The target, an ANTAR domain-containing protein from Mycolicibacterium (possibly just one domain of it): MDTVMSRQQLTTVQLRPGVRALDRAEGVLMALRRCSCDDAFGELLEAARRQHVPVFTIASALVELVDGSNTLASDPIASAAANRQWGELIACHRRPS

The starting binder, a nanobody numbered sequentially along its chain: QVQLVETGGGLVQAGGSLRLSCAASGNYSRLLLAGWFRQAPGKQRELVAAIDDLGNTDYADSVKGRFTISRDNTKGSVYLQMNSLKPEDTAVYYCAARFLTLGGEYKRYWGRGTQVTVSS

Predicted structure:
């Protein structure tokens, strides 16, 4: 699976207002991993189990991480878990070179 | 391979209560996540409540304290208890669920919806 995507693709992924965080997080992973929505859900669920956080909470943390929100995380434990799980993947997609 | 059927909708006066049920049938390994969405005429479909296989829940702010989602692990059924209903709750309510299939895949299914109408 191709894990590299353009900066433009990352900034346009599924961050529309009114969409709940789980759906947004699935869209983020679909774009970053070029996988199905079912695969994206599976990845979120497995990360939630591994990190011992609720799937809804880690999904919100992933969305916050991608959105580039400031250092004031809504849930610091979930934010740290999301960063451990996806931080490098997101950083890789933001590199211009 | 899975069907979701909603029951329990109908017409109710403001302040009243309804209990929606969603029954899953078909072949699957595990019900992983279930929820209720609603769509009023001219509006986007929105999440109302969701529950995972560990009992964690998520609620829309507009329904917190009034609605309660629950599931029966033995029957594969999901319920939405709706109390203190308001006219703004009028919508078609859809059950949706994600399953681990017998083939080890993650799949999402939707029900056909049930109408809830709250009169003033």
């Amino acid at each position: 699976m191709d894990t590299v995507m353009s900066r433009q693709q990352l900034t346009t992924v599924q961050l529309r207002p009114g969409v709940r965080a789980l759906d947004r997080a699935e869209g983020v992973l679909m774009a970053l991993r070029r996988c199905s929505c079912d695969d994206a859900f599976g990845e979120l669920l497995e990360a939630a189990r591994r990190q011992h956080v609720p799937v809804f909470t880690i999904a919100s943390a992933l969305v916050e991480l991608v959105d580039g929100s400031n250092t004031l995380a809504s849930d610091p434990i979930a934010s740290a878990a999301a960063n451990r799980q996806w931080g490098e993947l997101i950083a890789c997609h933001r590199r211009p070179s | 391979q899975v069907q979701l059927v909603e029951t329990g909708g109908g017409l109710v006066q403001a302040g009243g209560s309804l209990r929606l049920s969603c029954a899953a049938s078909g072949n699957y390994s595990r019900l992983l996540l279930a929820g209720w969405f609603r769509q009023a005429p001219g509006k986007q479909r929105e999440l109302v409540a969701a529950i995972d296989d560990l009992g964690n829940t998520d609620y829309a702010d507009s329904v917190k304290g009034r609605f309660t989602i629950s599931r029966d692990n033995t029957k594969g059924s999901v319920y939405l208890q709706m109390n203190s209903l308001k006219p703004e709750d009028t919508a078609v309510y859809y059950c949706a669920a994600r399953f681990l299939t017998l083939g080890g895949e993650y799949k999402r299914y939707w029900g056909r919806g049930t109408q809830v109408t709250v009169s003033s």

The site is mostly helical. Target Phe41, Leu45 and Phe56 form a hydrophobic patch, bordered by acidic Glu26, Asp38 and Glu46 and basic Arg16, Arg20 and Arg49. At the outset, the binder's Leu32, Leu33 and Tyr106 cover much of the patch, while its charged side chains make salt bridges around the rim. All structures and binding outcomes here are computed, with no experiment behind them. Each mutant is compared with the reference, the best design up to that point.

## Arg98→Phe

Arg98→Phe, in CDR3, brings no real predicted change from the reference. The arginine bridges to target Glu26 and Asp38 and lies against Phe41. Phenylalanine instead packs against Asp38, Phe41, Gly42 and Leu45. As the pose shifts, binder Arg108 picks up Glu26 and Tyr106 leaves Phe41. Gains and losses seem to cancel, and Arg98 stays.

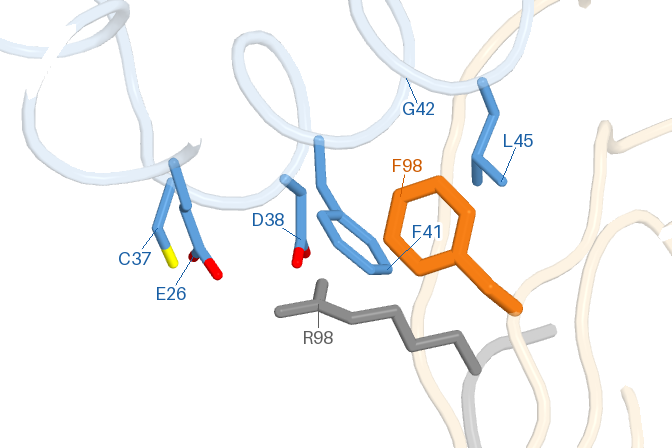
Arg98→Phe near Glu26, Asp38 and Phe41, with the old side chain gray, the new one orange and target residues blue. Each close-up shows one of several predicted models, with close polar atoms joined by dashes; only those that persist from model to model count as bonds in the text.

## Leu33→Ile/Asp52→Ser/Arg108→Gln

Leu33→Ile/Asp52→Ser/Arg108→Gln, spanning all three CDRs, is a large predicted setback. Leu33 sits against target Phe41 and Phe56, whereas Asp52 only grazes Val55 and Phe56, and Arg108 the acidic rim. The mutant cannot be placed reliably. Reshaping the hydrophobic contact at 33 is a plausible cause, but the mutations cannot be separated.

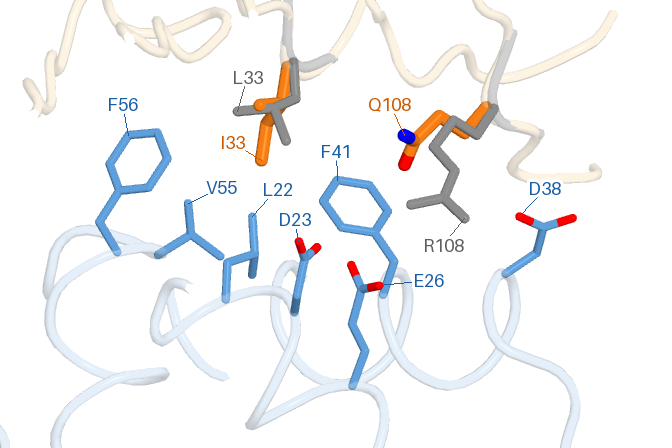
Leu33→Ile and Arg108→Gln laid onto the earlier pose, near target Glu26, Asp38, Phe41 and Phe56.

## Thr57→Ile

With Thr57→Ile, in CDR2, predicted affinity rises above the reference. Both side chains merely brush target Phe56, so the contacts do not explain the gain. Isoleucine keeps the β-branch and replaces a hydroxyl with hydrocarbon, which may suit the local backbone. This mutant becomes the reference.

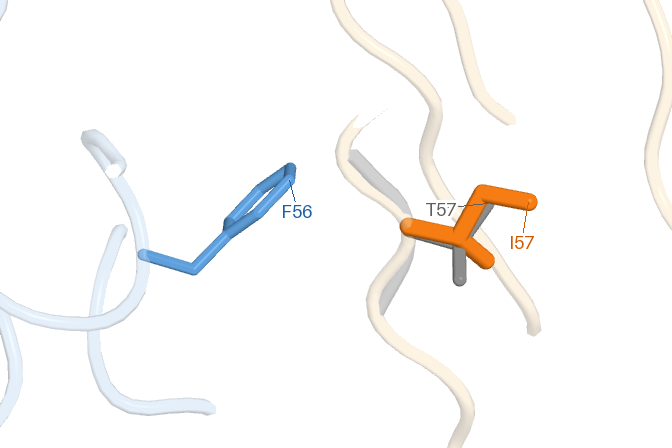
Thr57→Ile beside target Phe56, with the old binder laid onto the new pose.

## Tyr106→Ser

Tyr106→Ser, in CDR3, is a severe predicted regression. The tyrosine lies across target Phe41, Gly42 and Glu46 and hydrogen-bonds to Glu46. With serine, no dependable pose emerges. It keeps a hydroxyl, but is presumably too short to cover the helix or reach the glutamate.

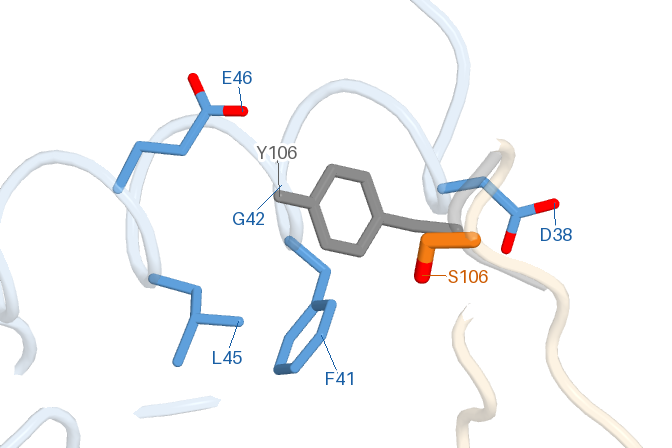
Tyr106→Ser laid onto the earlier pose, near target Phe41, Gly42 and Glu46.

## Asp53→Thr/Tyr59→Pro/Tyr106→Lys

Asp53→Thr/Tyr59→Pro/Tyr106→Lys, in CDR2 and CDR3, amounts to a major computed setback. Threonine cannot reproduce Asp53's salt bridge to target Arg49. Proline constrains a backbone that hydrogen-bonds to Arg20, and lysine removes the ring from Phe41 and Gly42. Any of these could account for the mutant's uncertain placement.

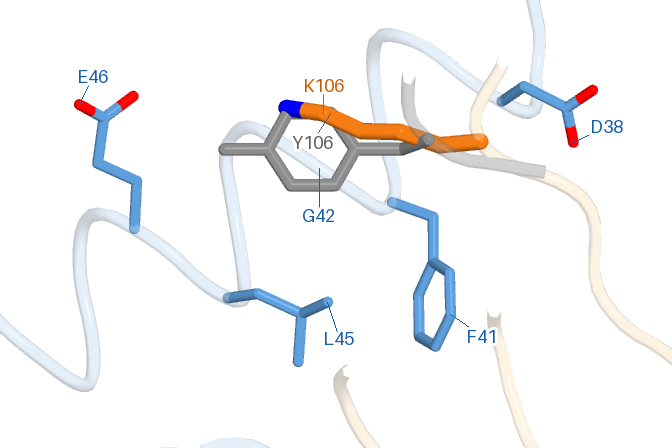
Tyr106→Lys near target Phe41, Gly42 and Glu46.

## Lys107→Leu

The predicted affinity of Lys107→Leu, in CDR3, sinks far below the reference. Lys107 forms a salt bridge with target Asp38 in the starting design, but hardly touches it in the current reference. Leucine packs against that aspartate. Losing a positive charge beside an acid may hurt in this setting, though the contacts scarcely explain so large a drop.

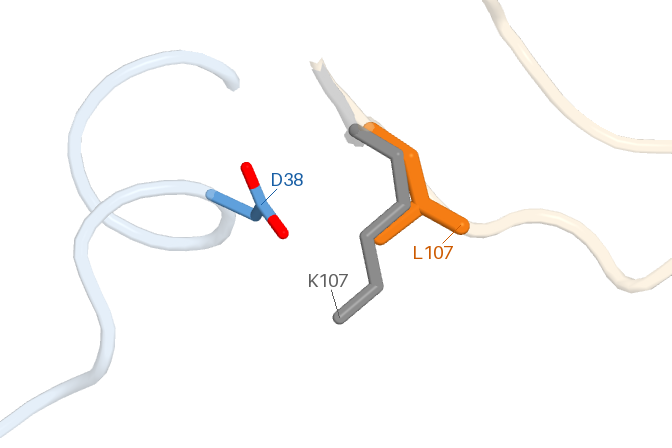
Lys107→Leu beside target Asp38, with the old binder laid onto the new pose.

## Leu32→Ile

Leu32→Ile, in CDR1, is a predicted regression. Either isomer packs against target Phe41 and Leu45, but the pose moves: binder Asp58 gains contact with Gly18, and Arg98 loses its salt bridge to Asp38. Branching nearer the backbone may reseat the binder in a way that costs more than it returns here.

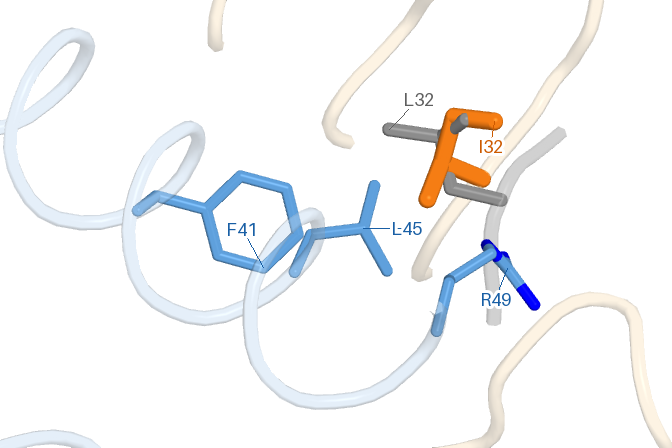
Leu32→Ile near target Phe41, Leu45 and Arg49.

## Leu102→Pro

Leu102→Pro comes out neutral in the prediction. Neither side chain at this CDR3 position makes lasting contact with the target, and the loop apparently tolerates proline's restricted backbone. The reference keeps leucine.

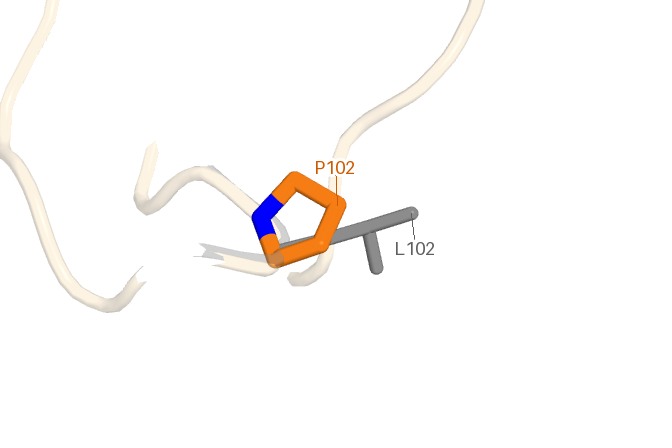
Leu102→Pro, with the old binder laid onto the new pose and no target residue close enough to draw.

## Tyr106→Phe

For Tyr106→Phe, expected affinity falls well below the reference. The ring still rests on target Phe41 and Gly42, but both the packing and the hydrogen bond with Glu46 disappear, and the pose shifts. Since only the hydroxyl is removed, it probably helps anchor CDR3 in this arrangement. Taken with serine, this suggests that ring and hydroxyl both matter.

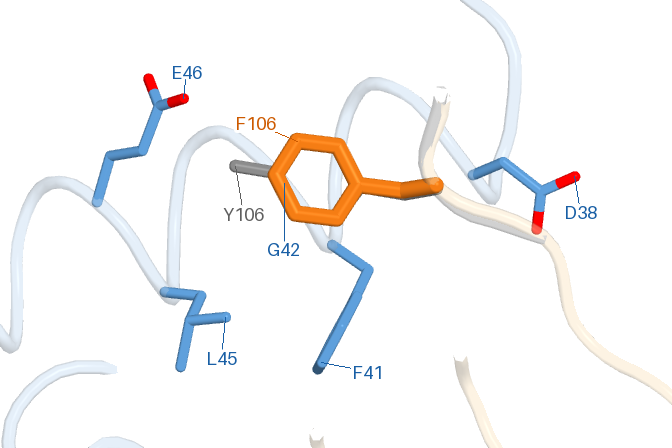
Tyr106→Phe near target Phe41, Gly42 and Glu46, with the old binder laid onto the new pose.

## Leu54→Pro

Leu54→Pro, in CDR2, is modelled as a step down. Leucine packs against target Arg49, whereas proline makes no persistent contact. Neighbouring Asp53 also loses its salt bridge to Arg49, and new packing of binder Asp52 on Phe56 does not compensate. Proline likely alters the turn that presents both residues to the arginine.

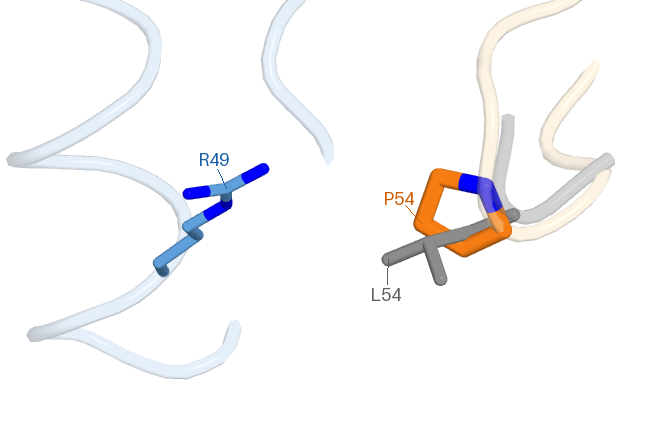
Leu54→Pro beside target Arg49.

## Leu32→Arg

Leu32→Arg is a predicted setback. Arginine still reaches target Leu45 but gives up Phe41, while binder Asp58 gains contact with Gly18. A long, charged side chain seems a poorer cover for this hydrophobic patch than a compact aliphatic one.

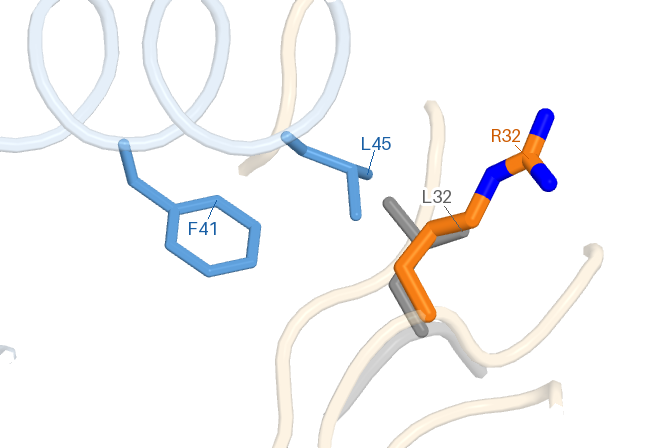
Leu32→Arg near target Phe41 and Leu45.

## Leu32→Ile/Tyr59→Ile/Lys107→Leu

With Leu32→Ile/Tyr59→Ile/Lys107→Leu, one mutation in each CDR, computed affinity climbs above the reference. Ile32 keeps target Phe41 and Leu45, Leu107 packs against Asp38, and the backbone hydrogen bond from position 59 moves from Arg20 to Arg16. In the shifted pose, binder Asp58 packs on Gly18 and hydrogen-bonds to the Val19 backbone, while Ala50 leaves Phe56 and Arg98 releases Asp38.

Two of these mutations lower predicted affinity on their own, and Tyr59→Ile is never tested alone. The gain therefore belongs to the combination, perhaps through the new seating of Asp58. All three are carried forward.

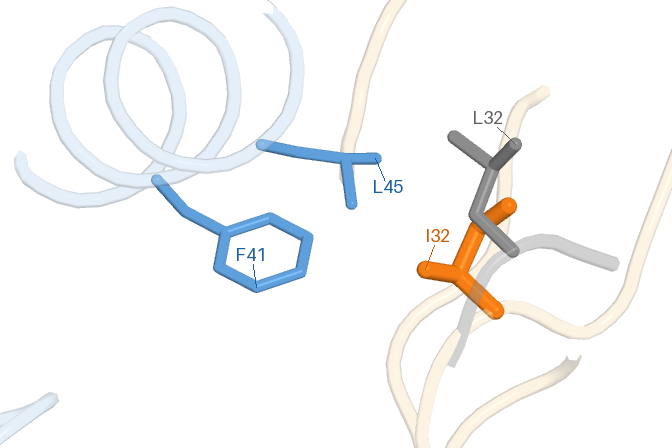
Leu32→Ile against target Phe41 and Leu45.

## Tyr106→Arg

Tyr106→Arg is a steep predicted regression. In the new reference, the tyrosine covers target Phe41, Gly42 and Leu45, without its earlier hydrogen bond to Glu46. The arginine mutant finds no convincing pose despite the nearby acids, suggesting that a flexible cation cannot replace the ring's flat packing surface.

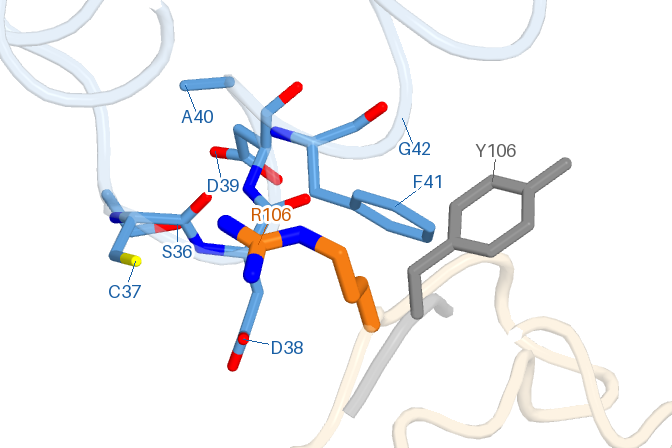
Tyr106→Arg laid onto the earlier pose, near target Asp38, Asp39, Phe41 and Gly42.

## Leu54→Gly/Ile57→Thr/Arg98→Val

Leu54→Gly/Ile57→Thr/Arg98→Val, in CDR2 and CDR3, is a heavy predicted loss. Leu54 and Ile57 only skim target Arg49 and Phe56, while Arg98 bridges to Glu26 and packs on Phe41. The mutant's position is left unresolved. Valine lacks arginine's charge and phenylalanine's bulk, but glycine may also loosen CDR2, and threonine undoes an earlier gain, so no single cause can be assigned.

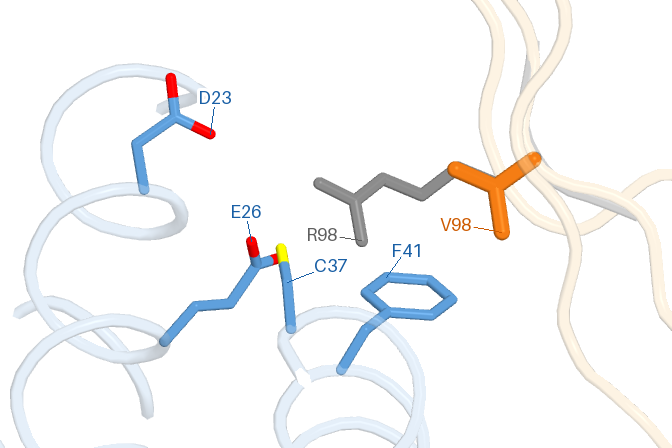
Arg98→Val laid onto the earlier pose, near target Asp23, Glu26 and Phe41.

## Asp58→Leu

Asp58→Leu, in CDR2, drops expected affinity far below the reference. The aspartate forms a salt bridge with target Arg16, hydrogen-bonds to the Val19 backbone, and packs against Gly18 and Phe56. Leucine is similar in shape, but its side chain can make neither polar interaction, which probably explains why no trustworthy pose is found.

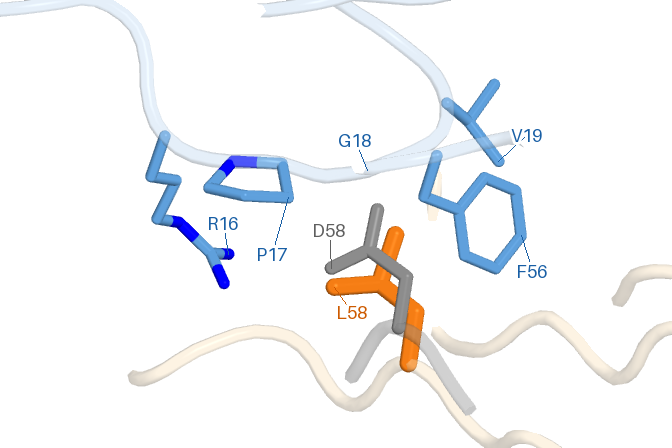
Asp58→Leu laid onto the earlier pose, near target Arg16, Gly18, Val19 and Phe56.

## Glu105→Arg

Glu105→Arg, in CDR3, is a predicted improvement on the reference. Glutamate has no stable target contact, and arginine just reaches Ser36, Asp38 and Asp39. Elsewhere, binder Arg108 loses its salt bridges to Asp23 and Glu26, and Lys64 approaches the like-charged Arg16. These contacts hardly explain a gain, but reversing the charge near an acidic patch may help at longer range. The mutation is kept.

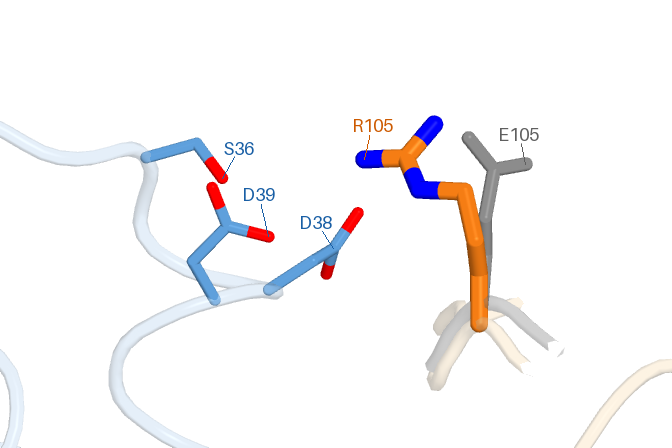
Glu105→Arg near target Ser36, Asp38 and Asp39.

## Arg108→His

Arg108→His, in CDR3, is a large computed setback. Arginine only lightly contacts target Cys37 and Asp38, while histidine gains a hydrogen bond to Asp38. That bond does not account for the outcome. Histidine is mostly neutral, so the loss may reflect less positive charge facing the acidic rim. Arg108 stays.

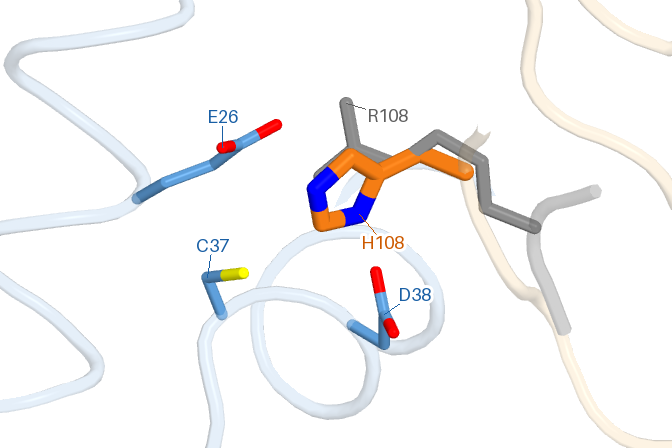
Arg108→His near target Glu26, Cys37 and Asp38.

## What the predictions favor

The best design carries Leu32→Ile/Thr57→Ile/Tyr59→Ile/Glu105→Arg/Lys107→Leu: QVQLVETGGGLVQAGGSLRLSCAASGNYSRLILAGWFRQAPGKQRELVAAIDDLGNIDIADSVKGRFTISRDNTKGSVYLQMNSLKPEDTAVYYCAARFLTLGGRYLRYWGRGTQVTVSS

Its predicted binding is far better than the starting binder's, although the modelled interface is only moderately certain.

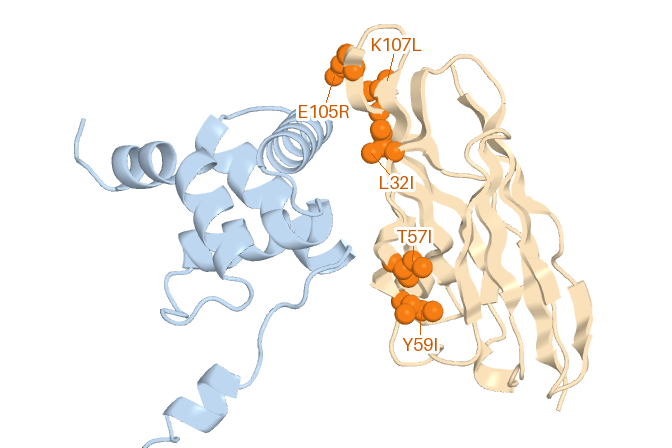
The whole final complex, target pale blue and binder pale orange, with side chains that differ from the start as orange spheres.

The predictions favor hydrophobic cover for target Phe41, Leu45 and Phe56, supplied by aliphatic residues at binder positions 32 and 33 and by tyrosine at 106, where every replacement tried fares much worse. Around that core, they favor complementary charge. Binder Asp53 meets target Arg49, Asp58 holds the Val19 backbone, and framework Asp61 pairs with Arg16. Arginines at 98, 105 and 108 face the acidic side, though phenylalanine is tolerated at 98 in the starting design.

Isoleucine is preferred to threonine at 57, while Ile32 and Leu107 pay off only together with Ile59. The changes to avoid are a smaller or charged residue at 106, arginine at 32, proline at 54, leucine at 58 and histidine at 108.